# Designing a minibinder for a bacterial DUF1844 domain-containing protein

Target, the DUF1844 domain-containing protein: MKKDSRPFDSAQGRPEAGDPRPKEPKLPPVDFTTFILSLASSVQVHLGLIANPATGKPEKNLELAKQTIDLLGLMEEKTKGNLTSDEGQILQHILHDLRIQFVEAKQ

Starting binder: SEEEKRQELLRKLERQYRKLSIQESLAGFYIEVLEKMVKDSGDDDDKEGLENMIAFFKEQRENAIKEKEIEKKLIEEVKN

Backbone model:
Amino acid sequence: MKKDSRPFDSAQGRPEAGDPRPKEPKLPPVDFTTFILSLASSVQVHLGLIANPATGKPEKNLELAKQTIDLLGLMEEKTKGNLTSDEGQILQHILHDLRIQFVEAKQ
Amino acid sequence: SEEEKRQELLRKLERQYRKLSIQESLAGFYIEVLEKMVKDSGDDDDKEGLENMIAFFKEQRENAIKEKEIEKKLIEEVKN
């Protein structure tokens, strides 16, 4: 169990004091593949290739892009031998192409 | 010189075109992966979250395609 929601008010306060509407977009199920796709999309936001969803504007942050790519590489190493063949191939494909995009963005 | 400036502009446009091509290809790959996950889901599974991701990446792919067409036209203009 995560100490979840935030240690400062999670267990006793309302975790969502903002909008109680049930209209929030449905999130994907917890899955390794959707998790790495979310991180890959975040790299592309930091490369300025996809608009930042929170601001609607491109925002380049090459340091965060590199950090997130390096995180994906660490995950590949730490999960070696524990991924399905499909998961491993998807992660490898993503890392290869994101690294190319990073090199192109630095030019 | 004018020719050097023209060649520098052309290189920048062609580099942008390549970046957009990779973005389009990656978005297509994300969509393919997610659509397979939807296909493999059971009839009782809640697919809405996956379909929201698919819609998002389809929009990103369309944006990349539109931007590639703009870059292609600019490249043609600079070459003329």
């Amino acid at each position: 169990m995560k100490k979840d929601s935030r240690p400062f008010d999670s267990a006793q306060g309302r975790p969502e004091a903002g909008d109680p509407r049930p209209k929030e977009p449905k999130l994907p199920p917890v899955d390794f593949t959707t998790f790495i796709l979310s991180l890959a999309s975040s790299v592309q936001v930091h490369l300025g290739l996809i608009a930042n969803p929170a601001t609607g504007k491109p925002e380049k942050n090459l340091e965060l892009a590199k950090q997130t790519i390096d995180l994906l590489g660490l995950m590949e190493e730490k999960t070696k031998g524990n991924l399905t063949s499909d998961e491993g191939q998807i992660l490898q494909h993503i890392l290869h192409d994101l690294r190319i995009q990073f090199v192109e963005a630095k030019q | 010189s004018e020719e050097e400036k023209r060649q520098e502009l052309l290189r920048k446009l062609e580099r942008q075109y390549r970046k957009l091509s990779i973005q389009e290809s990656l978005a297509g790959f994300y969509i393919e992966v997610l659509e397979k996950m939807v296909k493999d889901s059971g009839d009782d599974d809640d697919k809405e979250g996956l379909e929201n991701m698919i819609a998002f990446f389809k929009e990103q792919r369309e944006n990349a395609i539109k931007e590639k067409e703009i870059e292609k036209k600019l490249i043609e203009e600079v070459k003329n």

All structures here were computed, and each effect on binding is a prediction drawn from the modelled interface, not a measurement.

## Helix 1 and the start of helix 2

The first mutant was V33A/E48N. Binder V33, on helix 1, rested against target I90, and E48, on helix 2, against target K26. One would expect this mutant to bind much more weakly than the starting design. It had no reliable placement on the target. Shrinking a hydrophobic contact or removing a charge near a lysine could each have been responsible.

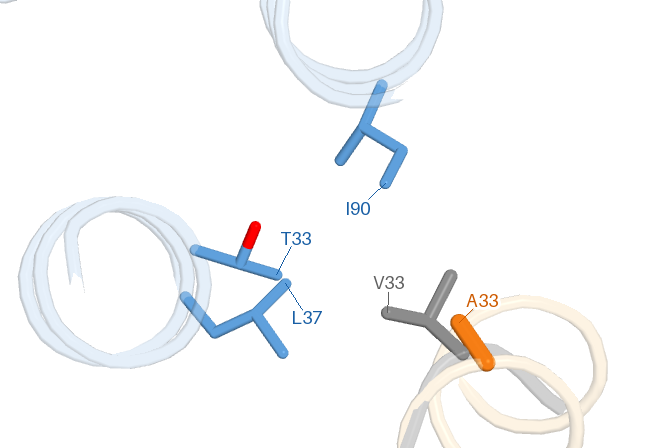
V33A overlaid on the earlier pose near target T33, L37 and I90, with the old side chain gray, the new one orange and target residues blue. In every panel, a dashed line is a polar contact in that particular model; the text counts only contacts that most of the models share.

K19M/I22L changed two helix 1 residues. K19 lay against target E104 and hydrogen-bonded to its backbone, while I22 touched target Q101. The pair presumably made the binder far superior to the starting design, and it became the current lead. M19 contacted target L49, E104 and A105, and L22 reached target I100 as well as Q101. Binder Q23 gained a hydrogen bond to Q101, while D46 lost its salt bridge to target K26. Broader nonpolar packing may explain the gain, though this mutant alone could not apportion it.

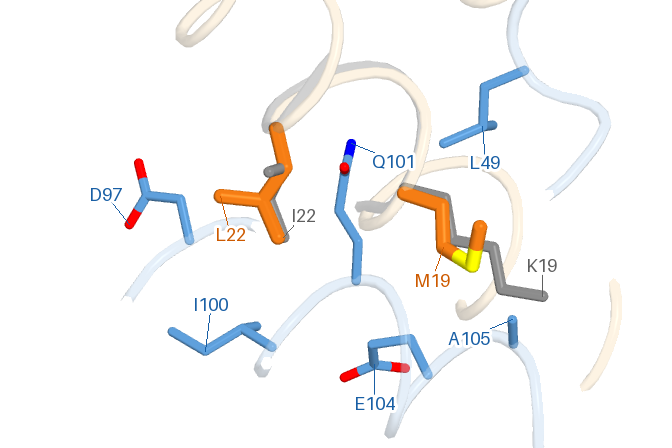
K19M/I22L with target L49, I100, Q101, E104 and A105.

F29M replaced an aromatic ring that sat against target I90 and H93. The predicted interaction was severely undermined relative to the current lead, and no convincing complex emerged. A flexible methionine probably could not supply the broad, rigid surface of the ring.

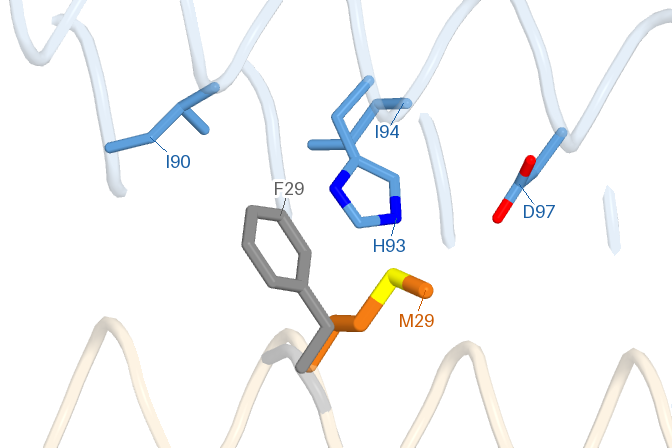
F29M overlaid on the earlier pose beside target I90, H93 and I94.

L34Q altered a leucine that met target L37. The resulting complex was likely far looser than with the current lead, and its arrangement was uncertain. An amide pressed against a leucine gives up water without finding a hydrogen-bond partner, a plausible cost here.

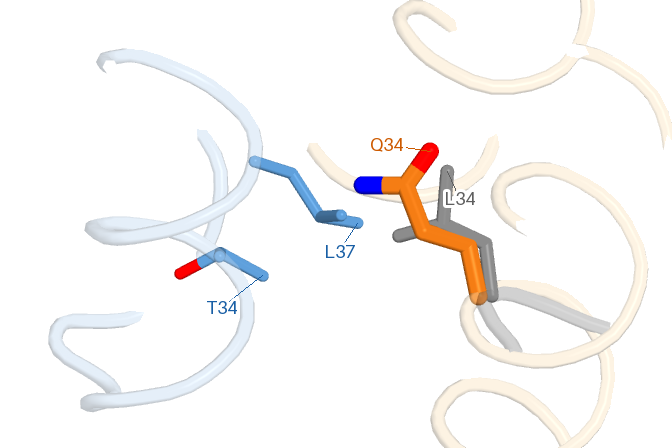
L34Q overlaid on the earlier pose beside target T34 and L37.

R18E reversed the charge of a residue that formed a salt bridge with target E104. Predicted binding went down sharply, and the binder found no dependable position. Two carboxylates facing each other would presumably have turned attraction into repulsion.

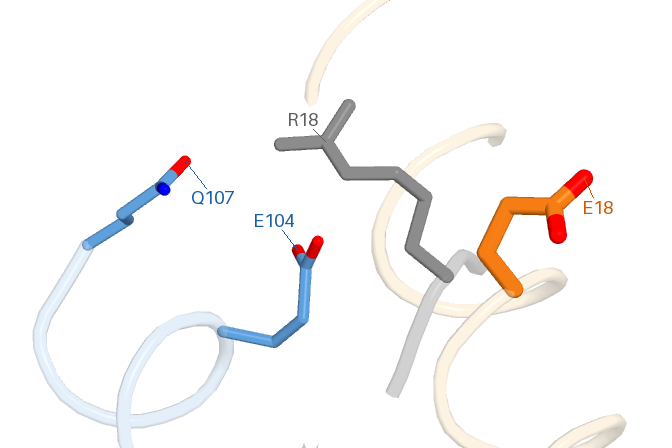
R18E with target E104 and Q107.

F29L returned to the ring that contacted target I90 and H93. One would expect this variant to bind far more weakly than the current lead. L29 kept H93 but lost I90. Binder L26 picked up target I94, and Q23 traded hydrogen bonds with target Q44 and Q101 for one to the backbone of target L49. Together with F29M, this suggested that hydrophobicity alone was insufficient and that the ring's shape mattered.

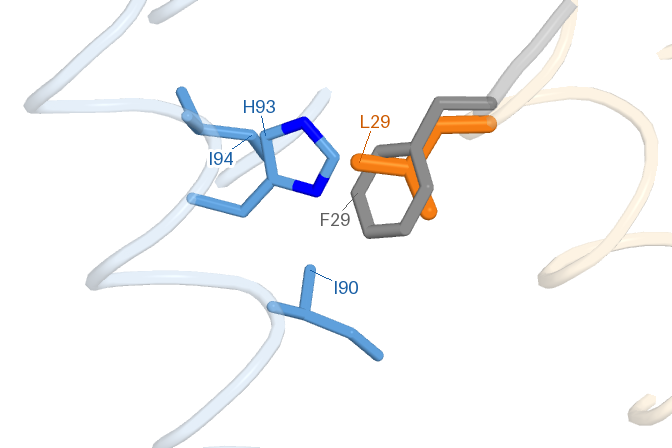
F29L with target I90, H93 and I94.

## Helix 2 and the middle of helix 1

M53A/Q60K changed two helix 2 residues. M53 nestled among target P28, T34 and L37, and Q60 touched target I50. The pair presumably left the binder far inferior to the current lead, with no trustworthy binding geometry. Alanine could hardly have filled the methionine's space, but a new charge beside I50 may also have contributed.

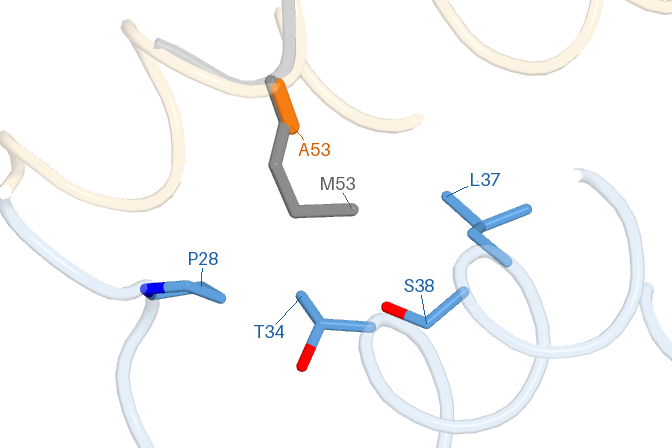
M53A overlaid on the earlier pose among target P28, T34, L37 and S38.

L22N/L26A replaced two leucines, L22 against target I100 and Q101 and L26 against target D97. The modelled interaction was preserved at about the level of the current lead, which was retained. N22 hydrogen-bonded to target E104, while A26 only grazed the surface. Binder Y30 gained contact with target A40, and Q23 lost target L49. The new contacts may have offset the lost packing, and neither leucine appeared indispensable.

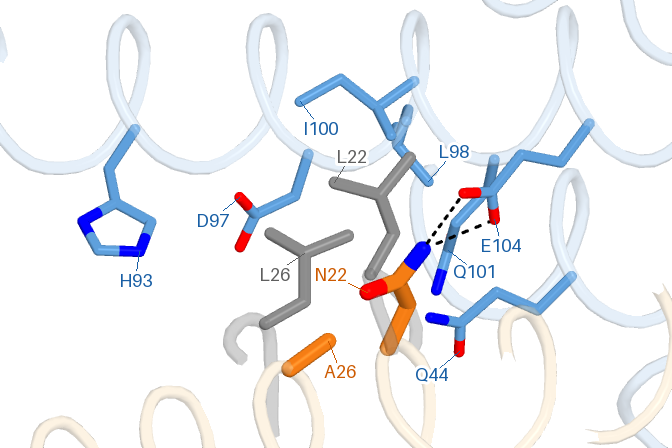
L22N/L26A with target Q44, D97, I100, Q101 and E104.

M19E put an acid where methionine had touched target L49, E104 and A105. This complex was likely much looser than with the current lead. E19 kept only L49, and binder Q23 lost its hydrogen bonds to target Q44 and Q101. Binder Y30 reached target A40 and E48 formed a salt bridge with target K26, apparently without compensating. Repulsion from E104 and reduced nonpolar packing were the probable causes.

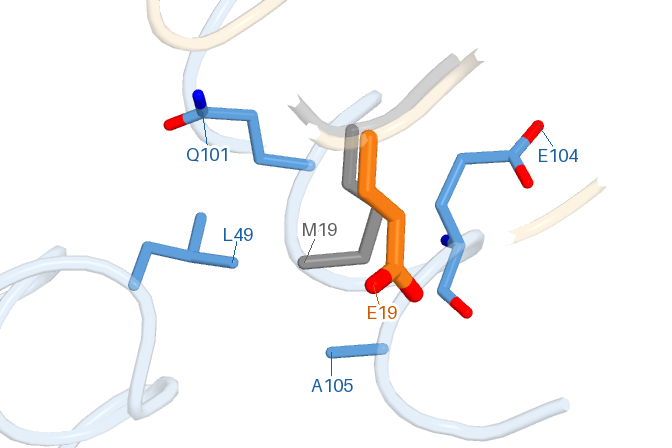
M19E with target L49, Q101, E104 and A105.

G49N added a side chain to helix 2, where glycine had only brushed target K26, L27 and P28. Predicted binding went down relative to the current lead. Yet N49 hydrogen-bonded to the backbone of target L27 and lay against target P29. These added contacts did not explain the decline.

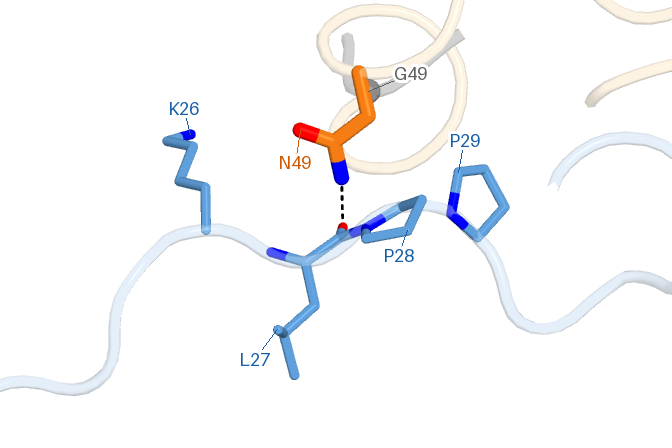
G49N with target K26, L27, P28 and P29.

Y30F/F56D altered an aromatic residue on each helix. Y30 rested on target L37 and I94 and hydrogen-bonded to target Q44, while F56 made only glancing contact with target S41 and I50. One would expect this mutant to bind much more weakly than the current lead. No credible complex was obtained. The missing hydroxyl could have mattered, as could a carboxylate in place of a large hydrophobic ring.

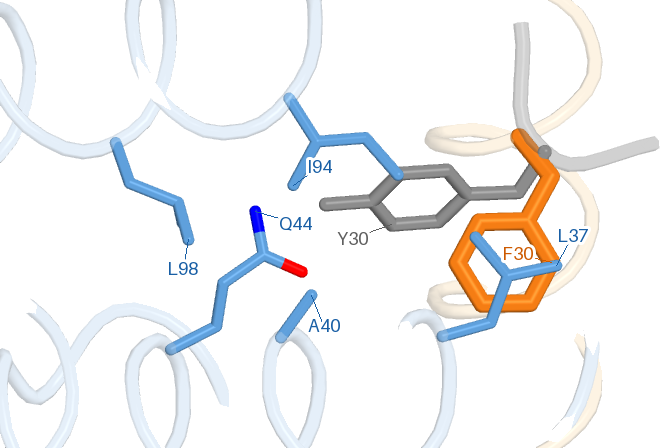
Y30F with target L37, A40, Q44 and I94.

L26R/N52D introduced two charges. L26 had touched target D97, and N52 had hydrogen-bonded to the backbone of target K26. The pair presumably made the binder far inferior to the current lead. R26 formed a salt bridge with D97 and contacted target Q44 and Q101, but D52 held no lasting contact. Binder Y30 gained target A40, whereas L22 lost target I100 and Q23 lost its hydrogen bonds to Q44 and Q101. Arginine may have crowded its neighbors, and aspartate lacks asparagine's side-chain hydrogen-bond donor, so either could have been at fault.

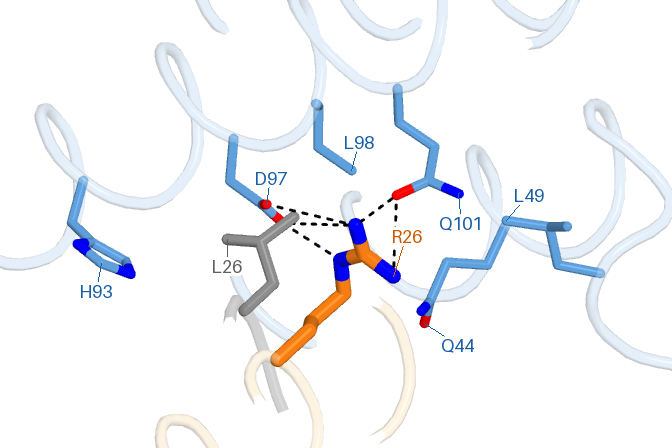
L26R with target Q44, D97 and Q101.

## The end of helix 1 and the adjoining loop

In M37K/G42S, the original methionine lay against target D31, T33 and T34, while the loop glycine had no steady partner on the target. The predicted interaction was strengthened, and this mutant became the current lead. K37 formed a salt bridge with D31 and kept T33, and the backbone of binder M19 gained a hydrogen bond to target Q101. S42 stayed clear of the target. Charge pairing offered the simplest explanation, although an effect of serine on the loop could not be excluded.

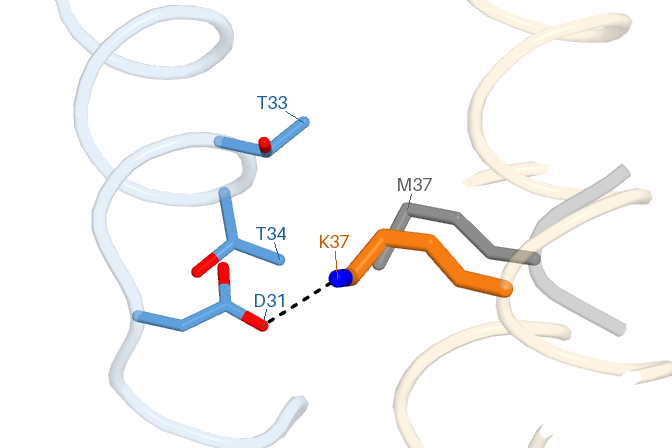
M37K with target D31, T33 and T34.

## Helix 1 along target Q101, L49 and L37

L22I restored the starting residue at a position where leucine touched target I100 and Q101. The complex was likely tighter than with the current lead, so the substitution was carried forward. I22 kept both contacts and added target D97, although binder F29 lost a contact with target I94. Branching closer to the backbone may have fitted this surface better. The result also suggested that K19M had driven the earlier gain from K19M/I22L.

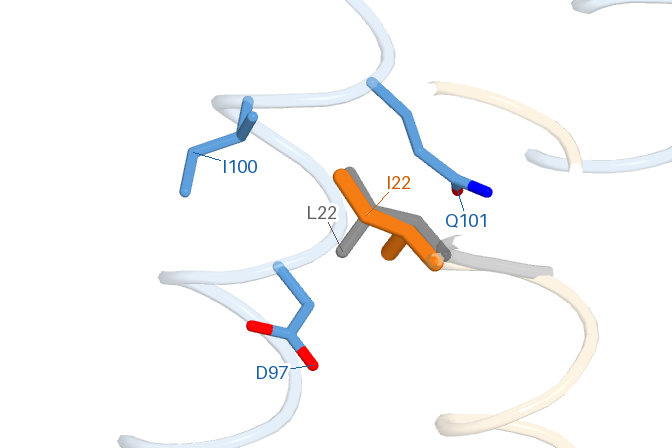
L22I with target D97, I100 and Q101.

Q23A/E24K changed a glutamine resting on target L49 and a glutamate with no persistent target contact. Predicted binding stayed put, and the current lead was kept. A23 merely skimmed target Q44 and Q101, and K24 remained out of contact. Neither original side chain seemed essential in this background.

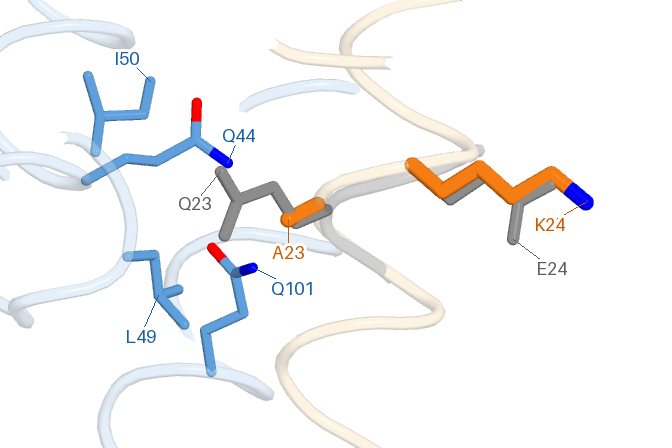
Q23A/E24K with target Q44, L49, I50 and Q101.

M19Q replaced the methionine that contacted target L49, E104 and A105 and whose backbone hydrogen-bonded to target Q101. One would expect this variant to bind more weakly than the current lead. Q19 touched L49 and Q101 and hydrogen-bonded to the Q101 backbone, but it lost E104 and A105. As with glutamate, a polar tip seemed a poor replacement for the thioether, though the predicted penalty was smaller for the neutral amide.

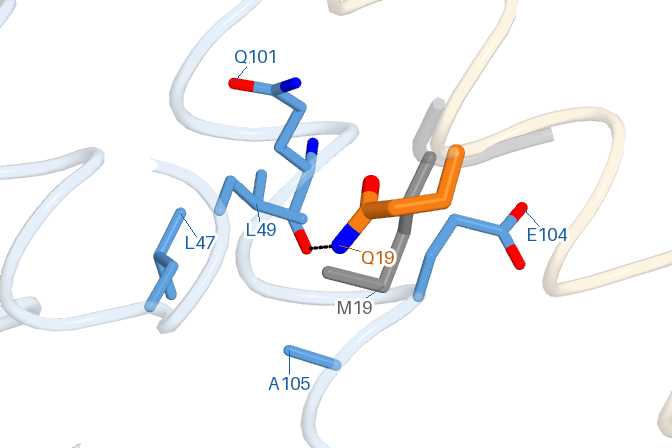
M19Q with target L49, Q101, E104 and A105.

Y30F, now alone, removed the hydroxyl from the ring lying on target L37 and I94. It presumably left the binder on par with the current lead, and it was not adopted. F30 kept both contacts and added target A40, while binder F57 lost target S41. The hydroxyl thus looked dispensable. This pointed to F56D as the problem in Y30F/F56D, with the caveat that Y30 had hydrogen-bonded to target Q44 in that earlier background.

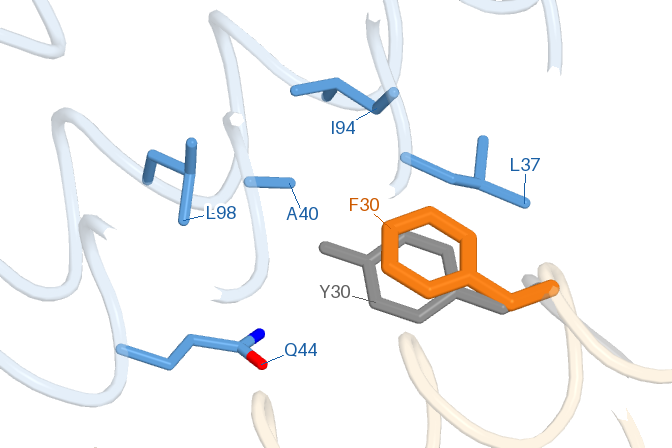
Y30F with target L37, A40, Q44 and I94.

M19V/F29W shortened the residue against target L49, E104 and A105 and enlarged the ring against target I90 and H93. The modelled interaction was greatly undermined relative to the current lead. V19 touched target L49, Q101 and E104 and kept its backbone hydrogen bond, but no longer reached A105. W29 retained both partners. Valine may have been too short or tryptophan too bulky, and the two effects could not be separated.

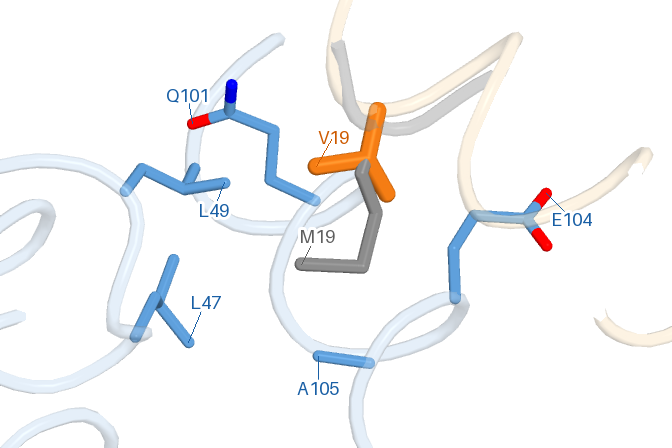
M19V with target L49, Q101, E104 and A105.

## The whole interface

The best design carried K19M/M37K/G42S, with isoleucine restored at position 22. Its interface was confidently modelled, and it was predicted to bind far better than the starting design.

Final binder: SEEEKRQELLRKLERQYRMLSIQESLAGFYIEVLEKKVKDSSDDDDKEGLENMIAFFKEQRENAIKEKEIEKKLIEEVKN

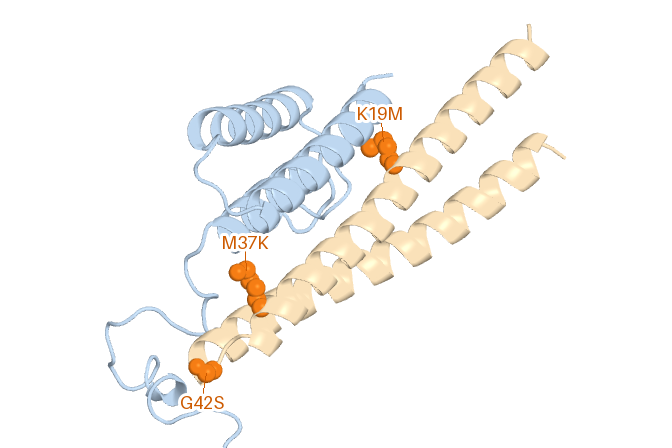
The final complex, with the target pale blue, the binder pale orange and side chains that differ from the start as orange spheres.

The predictions favored a binder with a nonpolar core of contacts along helix 1. They preferred methionine at 19 to span target L49, E104 and A105, isoleucine over leucine at 22, phenylalanine at 29 against target I90 and H93, and leucine at 34 against target L37. Either tyrosine or phenylalanine served at 30. Positive charges suited the flanks, with R18 facing target E104 and, on the evidence of a double substitution, K37 facing target D31.

On helix 2, the predictions favored keeping glycine at 49. Retaining M53, N52 and F56, along with V33 on helix 1, also looked prudent, although each was changed only as part of a pair. Positions 23 and 24 appeared tolerant, and 26 accepted alanine alongside N22. The models argued against acids near target E104, polar side chains at 19 or 34, and non-aromatic replacements for F29, and an extra hydrogen bond or salt bridge did not guarantee better predicted binding.